Q: What chemical problem does this site on the FAS1-like dehydratase domain-containing protein from Pseudomonadota pose?

A: Its strands mix hydrophobic and charged side chains beside a charged loop, so an antibody must cover greasy surface while accommodating both acids and bases. Every structure and binding verdict here comes from computation, not experiment.

Q: The target is: MIDKKFIGYEVPPTLWDVEKGRIRFFAEVIGSADPIYLDEASAKAAGYRNVVAPPTFIFGAESDSGVLMKLLDTLRIDLREVLHGEQRFDYHAPVCAGDTLRFQTRVADIYDKKDGALEFVVNDTKVTNQLGEHVADLHSVIVVRHA

The starting Fv is: VH: EVQLVESGGGLVQPGGSLRLSCAASGFTGNIGFMNWVRQAPGKGLEWVGEIELLFMDSTTHYAESVKGRFTISRDDSKNSLYLQMNSLKTEDTAVYYCARQSLLSPKLFGPEEYAMPWGQGTTVTVSS VL: DIVMTQTPLSLSVTPGQPASISCKSSQSLVDKSGVNDLNWVLQKPGQSPQRLIYEASNRDSGVPDRFSGSGSGTDFTLKISRVEAEDVGVYYCMQTDTPLTFGQGTKLEIK

Here is the predicted structure of the unmutated complex.
């Protein structure tokens, strides 16, 4: 059983640089042809600082940040027992190439179901940029299955 | 809005086989279980079995009355759940429902994520 | 196995009067977080079941305020403060730990 004292635990913040090439690759993978994701001149004509990342781009950034592995270690969760759960997000400001994102993750809740056979860690992540803007809120659930 | 639709019911002889389907629409990828529940004519609700909706592993469990005869499976590409019923008996005659059980906390997720929708049911009659 | 016992099995109620249905489980339904895994389900005539109450006392979206759930551990109650014609059907208590388990049902009729 995961120790519920970790409800409210804050993972040390991480920084992540938004690279134009990664945005371009991501846009190709999702099949988007919108010029604001591909072409800097088009994005600037639309009023953005640079090429804009599509909305789901920041889930990839969160995955690359190492926050999950640090959290599993802190909570003493065996990675072999982890089932990836639900993720969702609320956007507040655009993400552009050249931005630096700051991820602040907090454990919002820890609970169990099926008489302890499944444990859930609910995480809230606040994302801000180099301008101090509140960019997004991410919500994720880590599911741990016990034998 | 999540909607569940059962199909595949019908008349079958004892010892026969039938496959029921449960098609889901409006899902946003919830953590939980899908359940088959049946209701014999004039009787109450009886759980038949369950399957986990978690991506990596599809653990199933069955009521003793159907274990070894019924198998639950899913096809994520069609967002569908199946109940394969073999060696059918007259006591398997019932309306069969699928129902979703969410394991998400209502504290952090909206009403649609923790709702428990039921389908309209499909009728199975096992008779000579 | 968990056994869920409902009383009464049948009710006839004059419109506007209260109704009360009891559910008793053979085992405690309290989880390690102190949450009661007890639900109430209504099946109206000719319809599929629909959940009314989850976690013993929380109403699902769209369920009228006249429905209330209470109890803990092994003893639970569903109350309807003023029964209306649309409340006719069979009420089941249901626990949602594995496996799902139902009470026998309580048929509510208008008299």
């Amino acid at each position: 059983m995961i120790d519920k004292k970790f409800i409210g635990y804050e993972v040390p913040p991480t920084l992540w640089d938004v690279e134009k090439g990664r945005i371009r690759f991501f846009a190709e993978v999702i099949g988007s042809a919108d010029p604001i994701y591909l072409d800097e001149a088009s994005a600037k004509a639309a009023g953005y600082r640079n090429v804009v990342a599509p909305p789901t781009f920041i889930f990839g950034a969160e995955s690359d940040s190492g926050v999950l592995m640090k959290l599993l270690d802190t909570l003493r969760i065996d990675l072999r027992e982890v089932l990836h759960g639900e993720q969702r997000f609320d956007y507040h400001a655009p993400v552009c190439a050249g931005d630096t994102l700051r991820f602040q993750t907090r454990v919002a809740d820890i609970y169990d179901k099926k008489d302890g056979a499944l444990e859930f860690v609910v995480n809230d992540t606040k994302v801000t940029n180099q301008l101090g803007e509140h960019v997004a809120d991410l919500h994720s659930v880590i599911v741990v299955r016990h034998a | 809005e999540v909607q569940l639709v059962e199909s595949g019911g019908g008349l079958v002889q004892p010892g026969g086989s039938l496959r029921l389907s449960c098609a889901a629409s409006g899902f946003t990828g919830n953590i939980g279980f899908m359940n088959w529940v049946r209701q014999a004519p004039g009787k109450g609700l009886e759980w038949v079995g369950e399957i986990e909706l978690l991506f990596m592993d599809s653990t199933t469990h069955y009521a003793e009355s159907v274990k070894g005869r019924f198998t639950i499976s899913r096809d994520d590409s069609k967002n569908s759940l199946y109940l394969q019923m073999n060696s059918l008996k007259t006591e398997d005659t019932a309306v069969y429902y699928c129902a979703r059980q969410s394991l998400l906390s209502p504290k952090l997720f909206g009403p649609e994520e923790y709702a428990m929708p039921w389908g309209q049911g499909t009728t199975v009659t096992v008779s000579s | 196995d968990i056994v869920m016992t409902q009383t009464p099995l049948s009710l006839s109620v004059t419109p506007g009067q209260p109704a009360s249905i009891s559910c008793k489980s053979s085992q405690s339904l309290v989880d390690k977080s102190g949450v009661n895994d007890l639900n109430w389900v209504l099946q109206k005539p000719g319809q599929s079941p629909q959940r009314l109450i989850y976690e013993a006392s929380n109403r699902d979206s769209g369920v009228p305020d006249r429905f209330s759930g209470s109890g803990s551990g092994t003893d639970f109650t569903l109350k309807i403060s003023r029964v209306e014609a649309e409340d006719v059907g069979v009420y089941y208590c249901m626990q949602t730990d594995t496996p799902l388990t139902f009470g026998q049902g309580t048929k509510l009729e208008i008299k």

How are residues identified?

A: Numbering is sequential along each chain. Antibody residues are marked heavy or light; all others are the target's. Each variant modifies the template, the best design so far.

Q: Heavy Phe55 has no steady contact, and light Asp97 grazes Lys114 and Asp115. Do heavy F55G and light D97L help or hurt?

A: They help, by prediction, and this becomes the template. Light Leu97 rests against Asp115 with a backbone-to-backbone hydrogen bond, and heavy Glu113 gains a salt bridge to Arg88. Removing an acid beside Asp115 may contribute, though neither change is isolated.

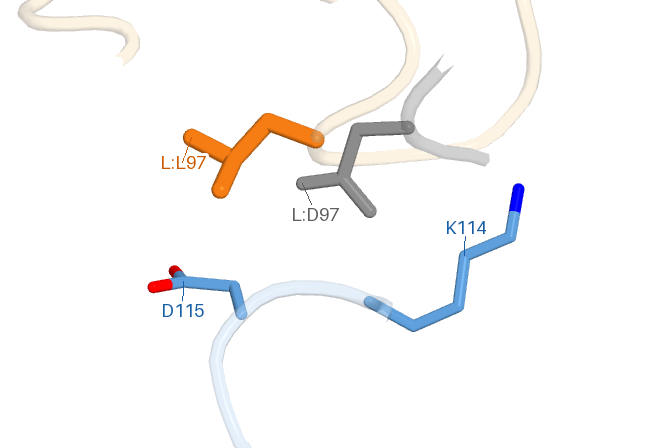
Light D97L near Lys114 and Asp115, with the old side chain gray, the new one orange and target residues blue. Only one of the repeated predictions is pictured each time, with dashes for its possible hydrogen bonds; the text goes by what most predictions agree on, which may be fewer bonds.

Q: Heavy Asn30 skims Glu86, and heavy Leu104 skims Glu86, Tyr111 and Val141. Are heavy N30E and L104I likely to strengthen binding?

A: No, the prediction is neutral. Heavy Ile104 settles against Val141 without evident benefit, and heavy Glu30 stays peripheral.

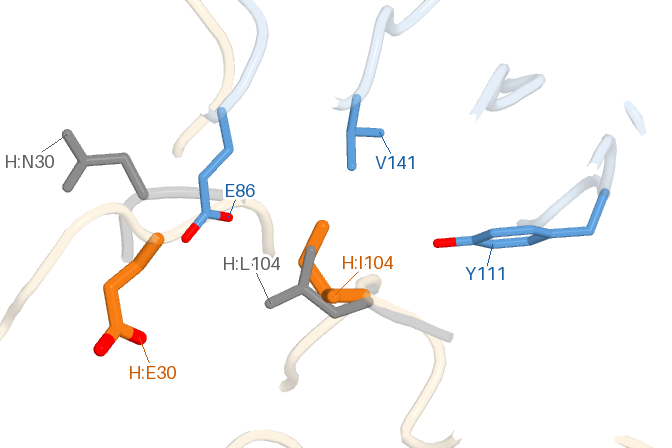
Heavy L104I and N30E with Glu86, Tyr111 and Val141.

Q: Light Glu55 forms a salt bridge with Lys113. After light E55R, how well does the antibody bind?

A: Less well, the prediction says. No reliable pose emerges, so the new contacts are unknown, but arginine plausibly turns attraction to Lys113 into repulsion.

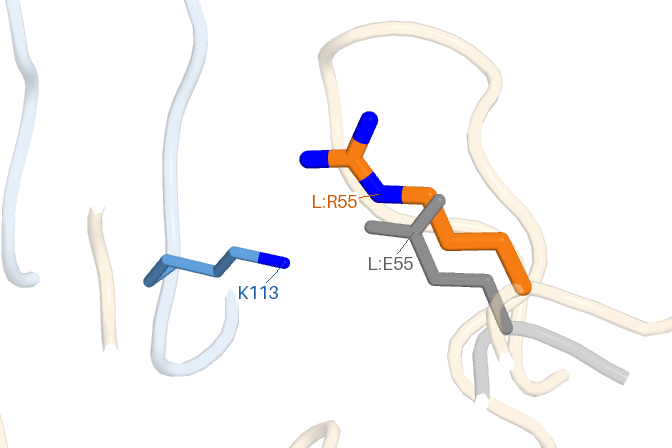
Light E55R with Lys113.

Q: Light Thr98 has a backbone hydrogen bond to Lys114. Does light T98H, with L104I at that loosely touching heavy position, help or hurt?

A: Neither, as modelled. Both new residues only brush the target. That bond goes, while heavy Lys107 gains a salt bridge to Asp109, perhaps compensating.

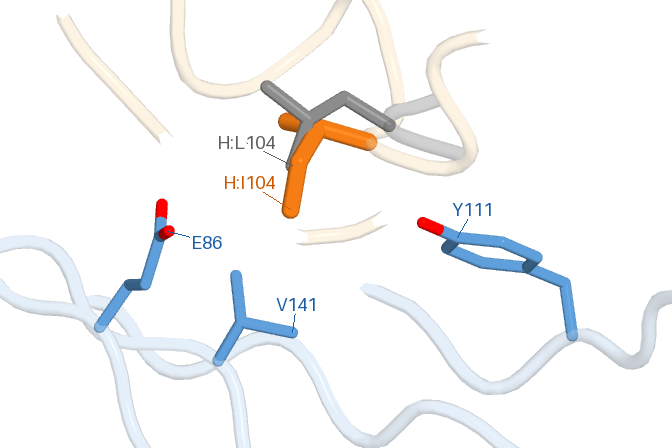
Heavy L104I with Glu86, Tyr111 and Val141.

Q: Light Lys32 touches Met1, Asp112 and Gly116 and pairs with Asp115; light Thr96 grazes Lys114. Are light K32L and T96D likely to strengthen binding?

A: No, they are predicted to be neutral. Light Leu32 keeps Met1 and Asp112, and light Asp96 hardly reaches Lys114. The lost salt bridge to Asp115 seems dispensable.

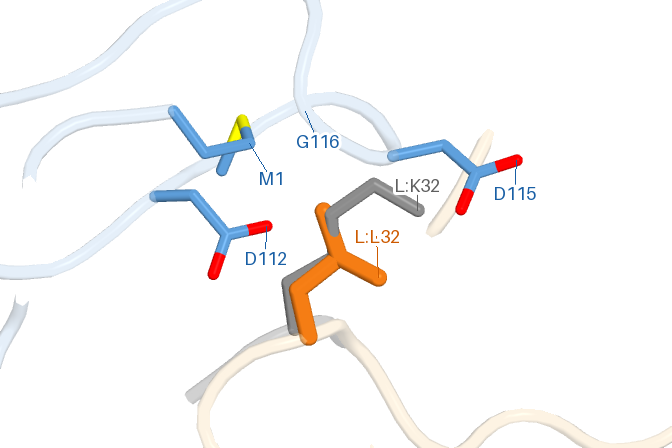
Light K32L with Met1, Asp112, Asp115 and Gly116.

Q: Light Lys32 and Leu97 both engage Asp115. How is binding after light K32Y and L97Y?

A: About as before, by prediction. Light Tyr32 retains Met1 and Asp112, and light Tyr97 hydrogen-bonds to Asp115. Salt bridges to Asp115 and Lys114 go while one to Lys113 appears, possibly an even trade overall.

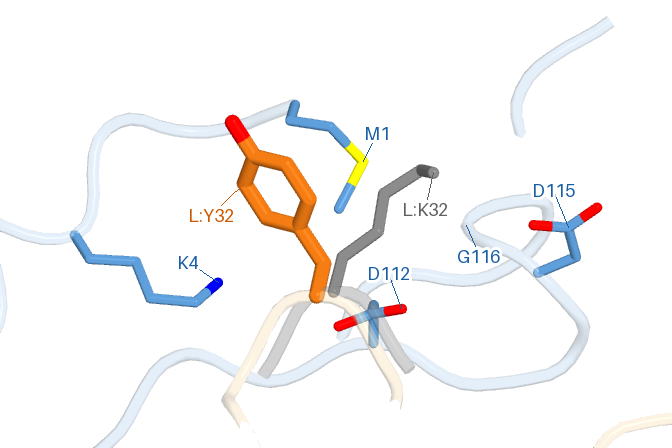
Light K32Y with Met1, Lys4, Asp112, Asp115 and Gly116.

Q: Heavy Asp57 makes a salt bridge with Arg145. Does heavy D57S help or hurt?

A: Neither, in the model. Serine hydrogen-bonds to Arg145 instead, suggesting that this position needs no charge.

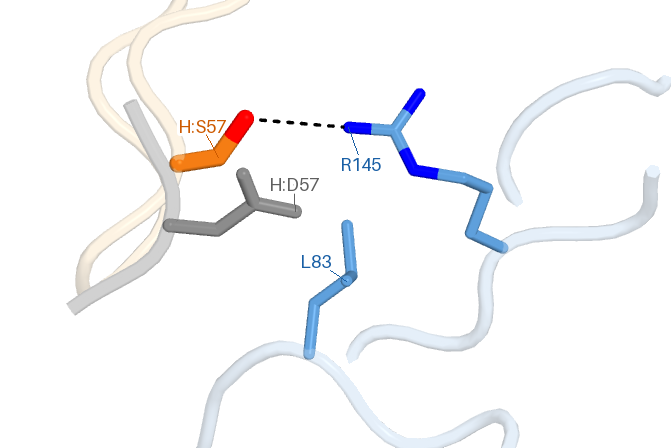
Heavy D57S with Leu83 and Arg145.

Q: Are heavy D57N and light L97K, replacing those partners of Arg145 and Asp115, likely to strengthen binding?

A: No, little difference is expected. Heavy Asn57 scarcely meets Arg145, while light Lys97 swaps the backbone bond to Asp115 for a salt bridge. Exposed charge pairs often earn little because water competes.

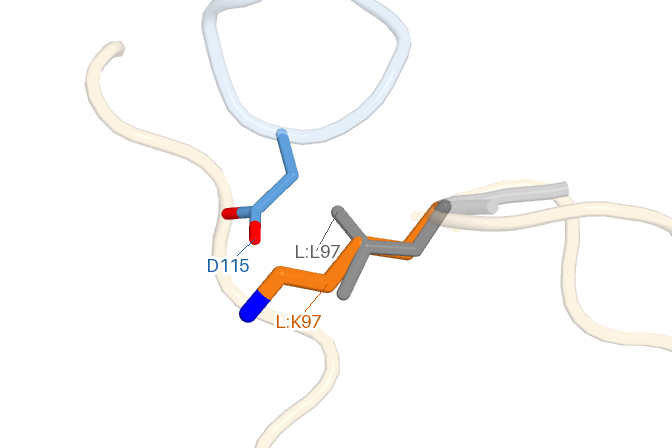
Light L97K with Asp115.

Q: Heavy Leu54 lies against Leu83 and Leu118, and light Pro99 brushes Lys114. How is binding after heavy L54V and light P99G?

A: Much the same, as computed. Heavy Val54 covers Leu83 and Val143, apparently a comparable hydrophobic fit, and light Gly99 remains marginal.

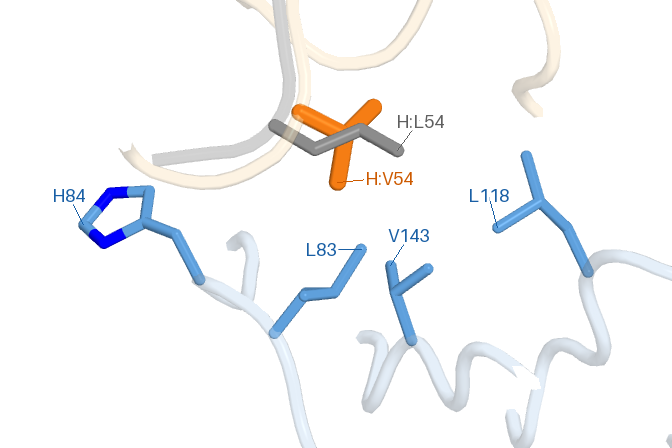
Heavy L54V with Leu83, His84, Leu118 and Val143.

Q: Heavy Leu108 contacts Asp109 and Val122, and light Asp31 sits against Asp112. Do heavy L108N and light D31S help or hurt?

A: They are predicted to help, and both enter the template. Heavy Asn108 keeps those contacts and hydrogen-bonds to Asp109 and, through its backbone, His139. Light Ser31 replaces an acid facing an acid with a hydrogen bond to Asp112. Either could explain the gain.

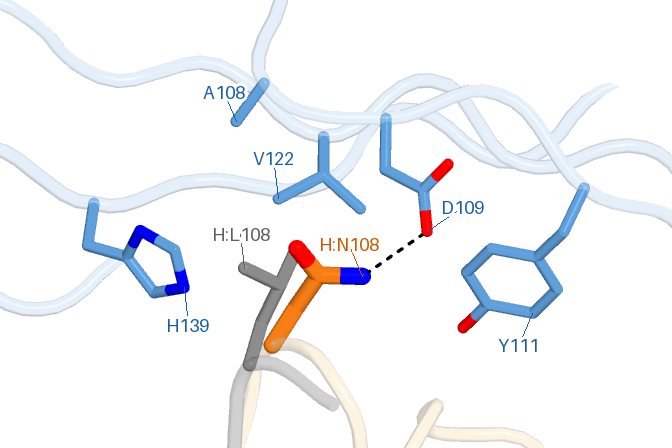
Heavy L108N with Ala108, Asp109, Tyr111, Val122 and His139.

Q: Heavy Leu54 touches Leu83 and Leu118, while heavy Asn108 holds Asp109, Val122 and His139. Are heavy L54F and N108Y likely to strengthen binding?

A: No, they come out neutral in the prediction. Heavy Phe54 adds His84. Heavy Tyr108 loses asparagine's hydrogen bonds but makes others to Arg88 and the Ala108 backbone, which may compensate.

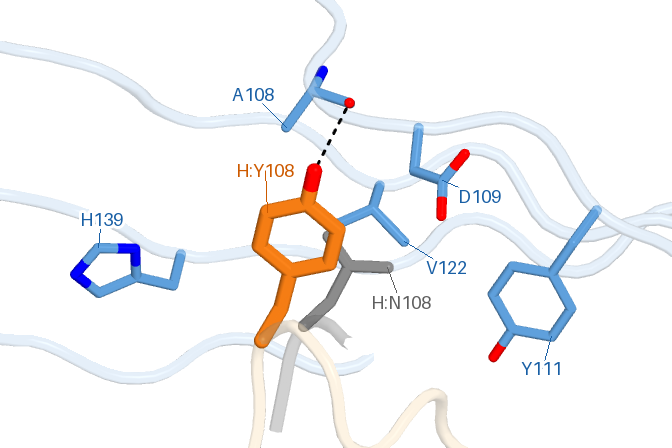
Heavy N108Y with Ala108, Asp109, Tyr111, Val122 and His139.

Q: Heavy Asn30 just reaches Glu86. How is binding after heavy N30S?

A: About the same is expected. Serine touches Glu86 just as faintly, so little seems to depend on it.

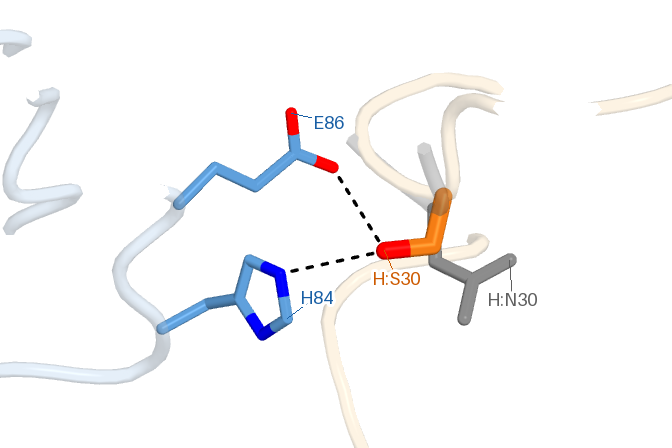
Heavy N30S with His84 and Glu86.

Q: Heavy Asn108 bonds to Asp109 and His139, and light Lys32 contacts Met1, Asp112 and Asp115. Do heavy N108F and light K32V help or hurt?

A: They hurt predicted binding. Heavy Phe108 lies against Ala108, Asp109 and Val122 without hydrogen bonds, and light Val32 shifts its backbone bond from Asp112 to Asp115. Heavy Glu113 also loses Arg88. Lost polar contacts may be responsible, but the changes are not separated.

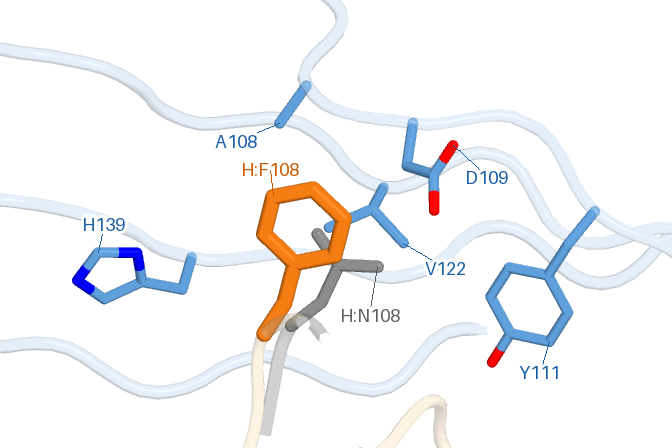
Heavy N108F with Ala108, Asp109, Tyr111, Val122 and His139.

Q: Light Ser31 hydrogen-bonds to Asp112, and light Asp37 grazes Lys113. Are light S31T and D37E likely to strengthen binding?

A: Yes, by prediction, and this becomes the template. Light Glu37 forms a salt bridge with Lys113, while light Thr31 loses the Asp112 bond. Glutamate's longer reach is a plausible reason, though it is not tested alone.

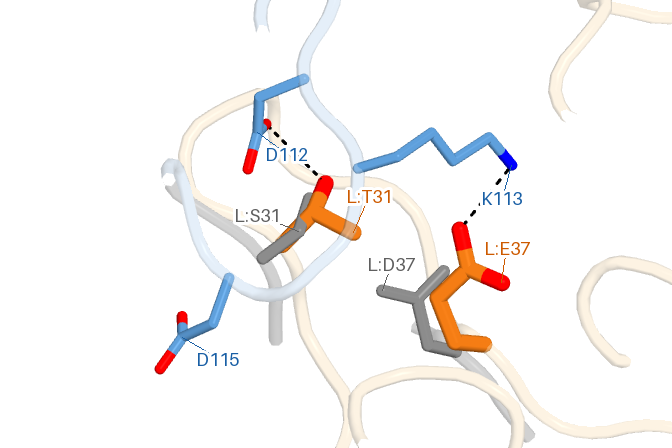
Light S31T and D37E with Asp112, Lys113 and Asp115.

Q: Heavy Gly29 hardly meets Glu86. How is binding after heavy G29H?

A: Better, as modelled, and the template takes the change. Histidine leans on Glu86, probably covering surface that glycine cannot. Elsewhere, heavy Gln101 gains a hydrogen bond to Lys114 and light Leu97 regains its backbone bond to Asp115.

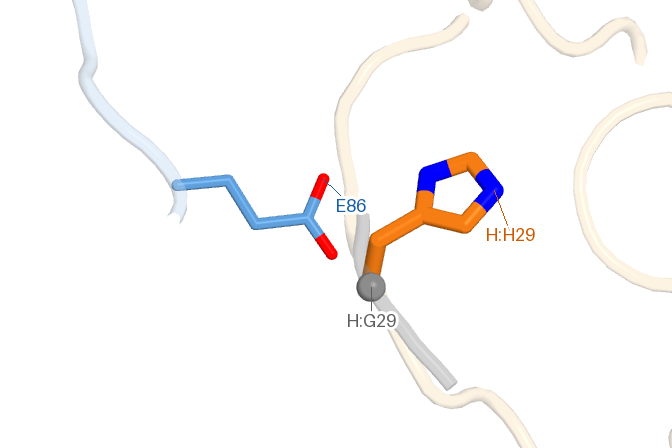
Heavy G29H with Glu86.

Q: Heavy Ile31 nestles among His84, Glu86, Phe120 and Val143, and heavy Lys107 skims Asp109. Do heavy I31Q and K107Y help or hurt?

A: They hurt badly in the prediction. Heavy Gln31 only brushes His84 and Glu86, and heavy Tyr107 finds no lasting contact. A polar amide probably suits the Phe120 and Val143 patch poorly, though the other change may share the blame.

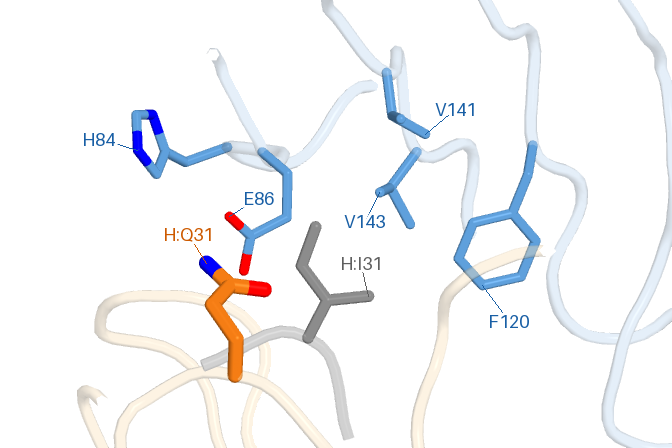
Heavy I31Q with His84, Glu86, Phe120, Val141 and Val143.

Q: Heavy Phe33 rests on Lys114, and heavy Asn108 bonds to Asp109 and His139. Are heavy F33I and N108Y likely to strengthen binding?

A: No, they are expected to weaken it. Heavy Ile33 still touches Lys114 and heavy Tyr108 bonds to the Ala108 backbone, but heavy Gln101 loses Lys114. This tyrosine is tolerated in an earlier variant, which casts suspicion on heavy F33I, although the template and companion change differ.

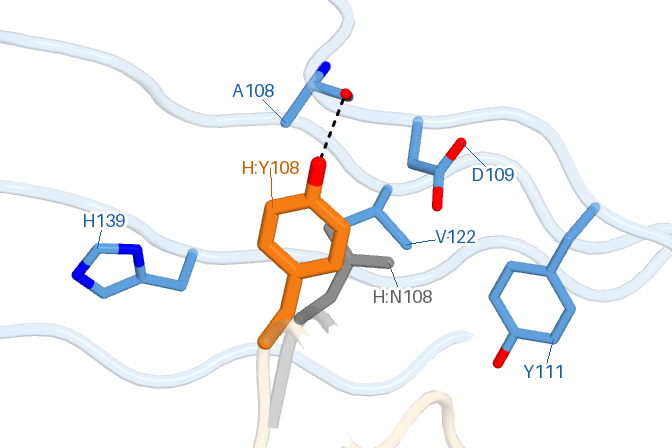
Heavy N108Y with Ala108, Asp109, Tyr111, Val122 and His139.

Q: Which design ranks highest overall?

A: The template carrying heavy G29H, F55G and L108N with light D31T, D37E and D97L, predicted to bind far better than the start: VH: EVQLVESGGGLVQPGGSLRLSCAASGFTHNIGFMNWVRQAPGKGLEWVGEIELLGMDSTTHYAESVKGRFTISRDDSKNSLYLQMNSLKTEDTAVYYCARQSLLSPKNFGPEEYAMPWGQGTTVTVSS VL: DIVMTQTPLSLSVTPGQPASISCKSSQSLVTKSGVNELNWVLQKPGQSPQRLIYEASNRDSGVPDRFSGSGSGTDFTLKISRVEAEDVGVYYCMQTLTPLTFGQGTKLEIK

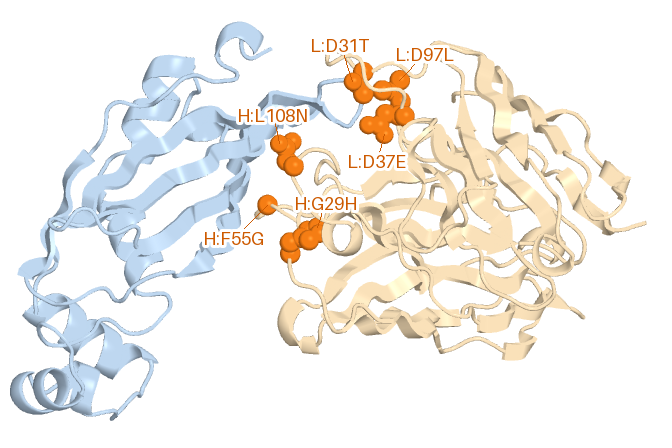
The final complex, with the target pale blue, the antibody pale orange and side chains differing from the start as orange spheres.

Q: What does this target want from a binder?

A: The predictions favor hydrophobic side chains over the strands: heavy Ile31 on Phe120 and Val143, heavy Leu103 on Phe120, and heavy Phe109 on Val122 and Val141, with backbone bonds from heavy Leu103 and Ser105 to Tyr111. Around these, they favor acids that reach the lysines, namely light Glu37 and Glu55 for Lys113 and heavy Glu50 for Lys114. They also favor heavy His29 against Glu86, a hydrogen-bonding residue such as asparagine at heavy 108, and possibly a ring at heavy 33.

Heavy 30, 54, 57 and 104 appear tolerant of the substitutions tried. The predictions argue against a positive charge at light 55 and, less certainly because those changes come in pairs, a polar residue at heavy 31, phenylalanine at heavy 108, and acids beside Asp112 or Asp115.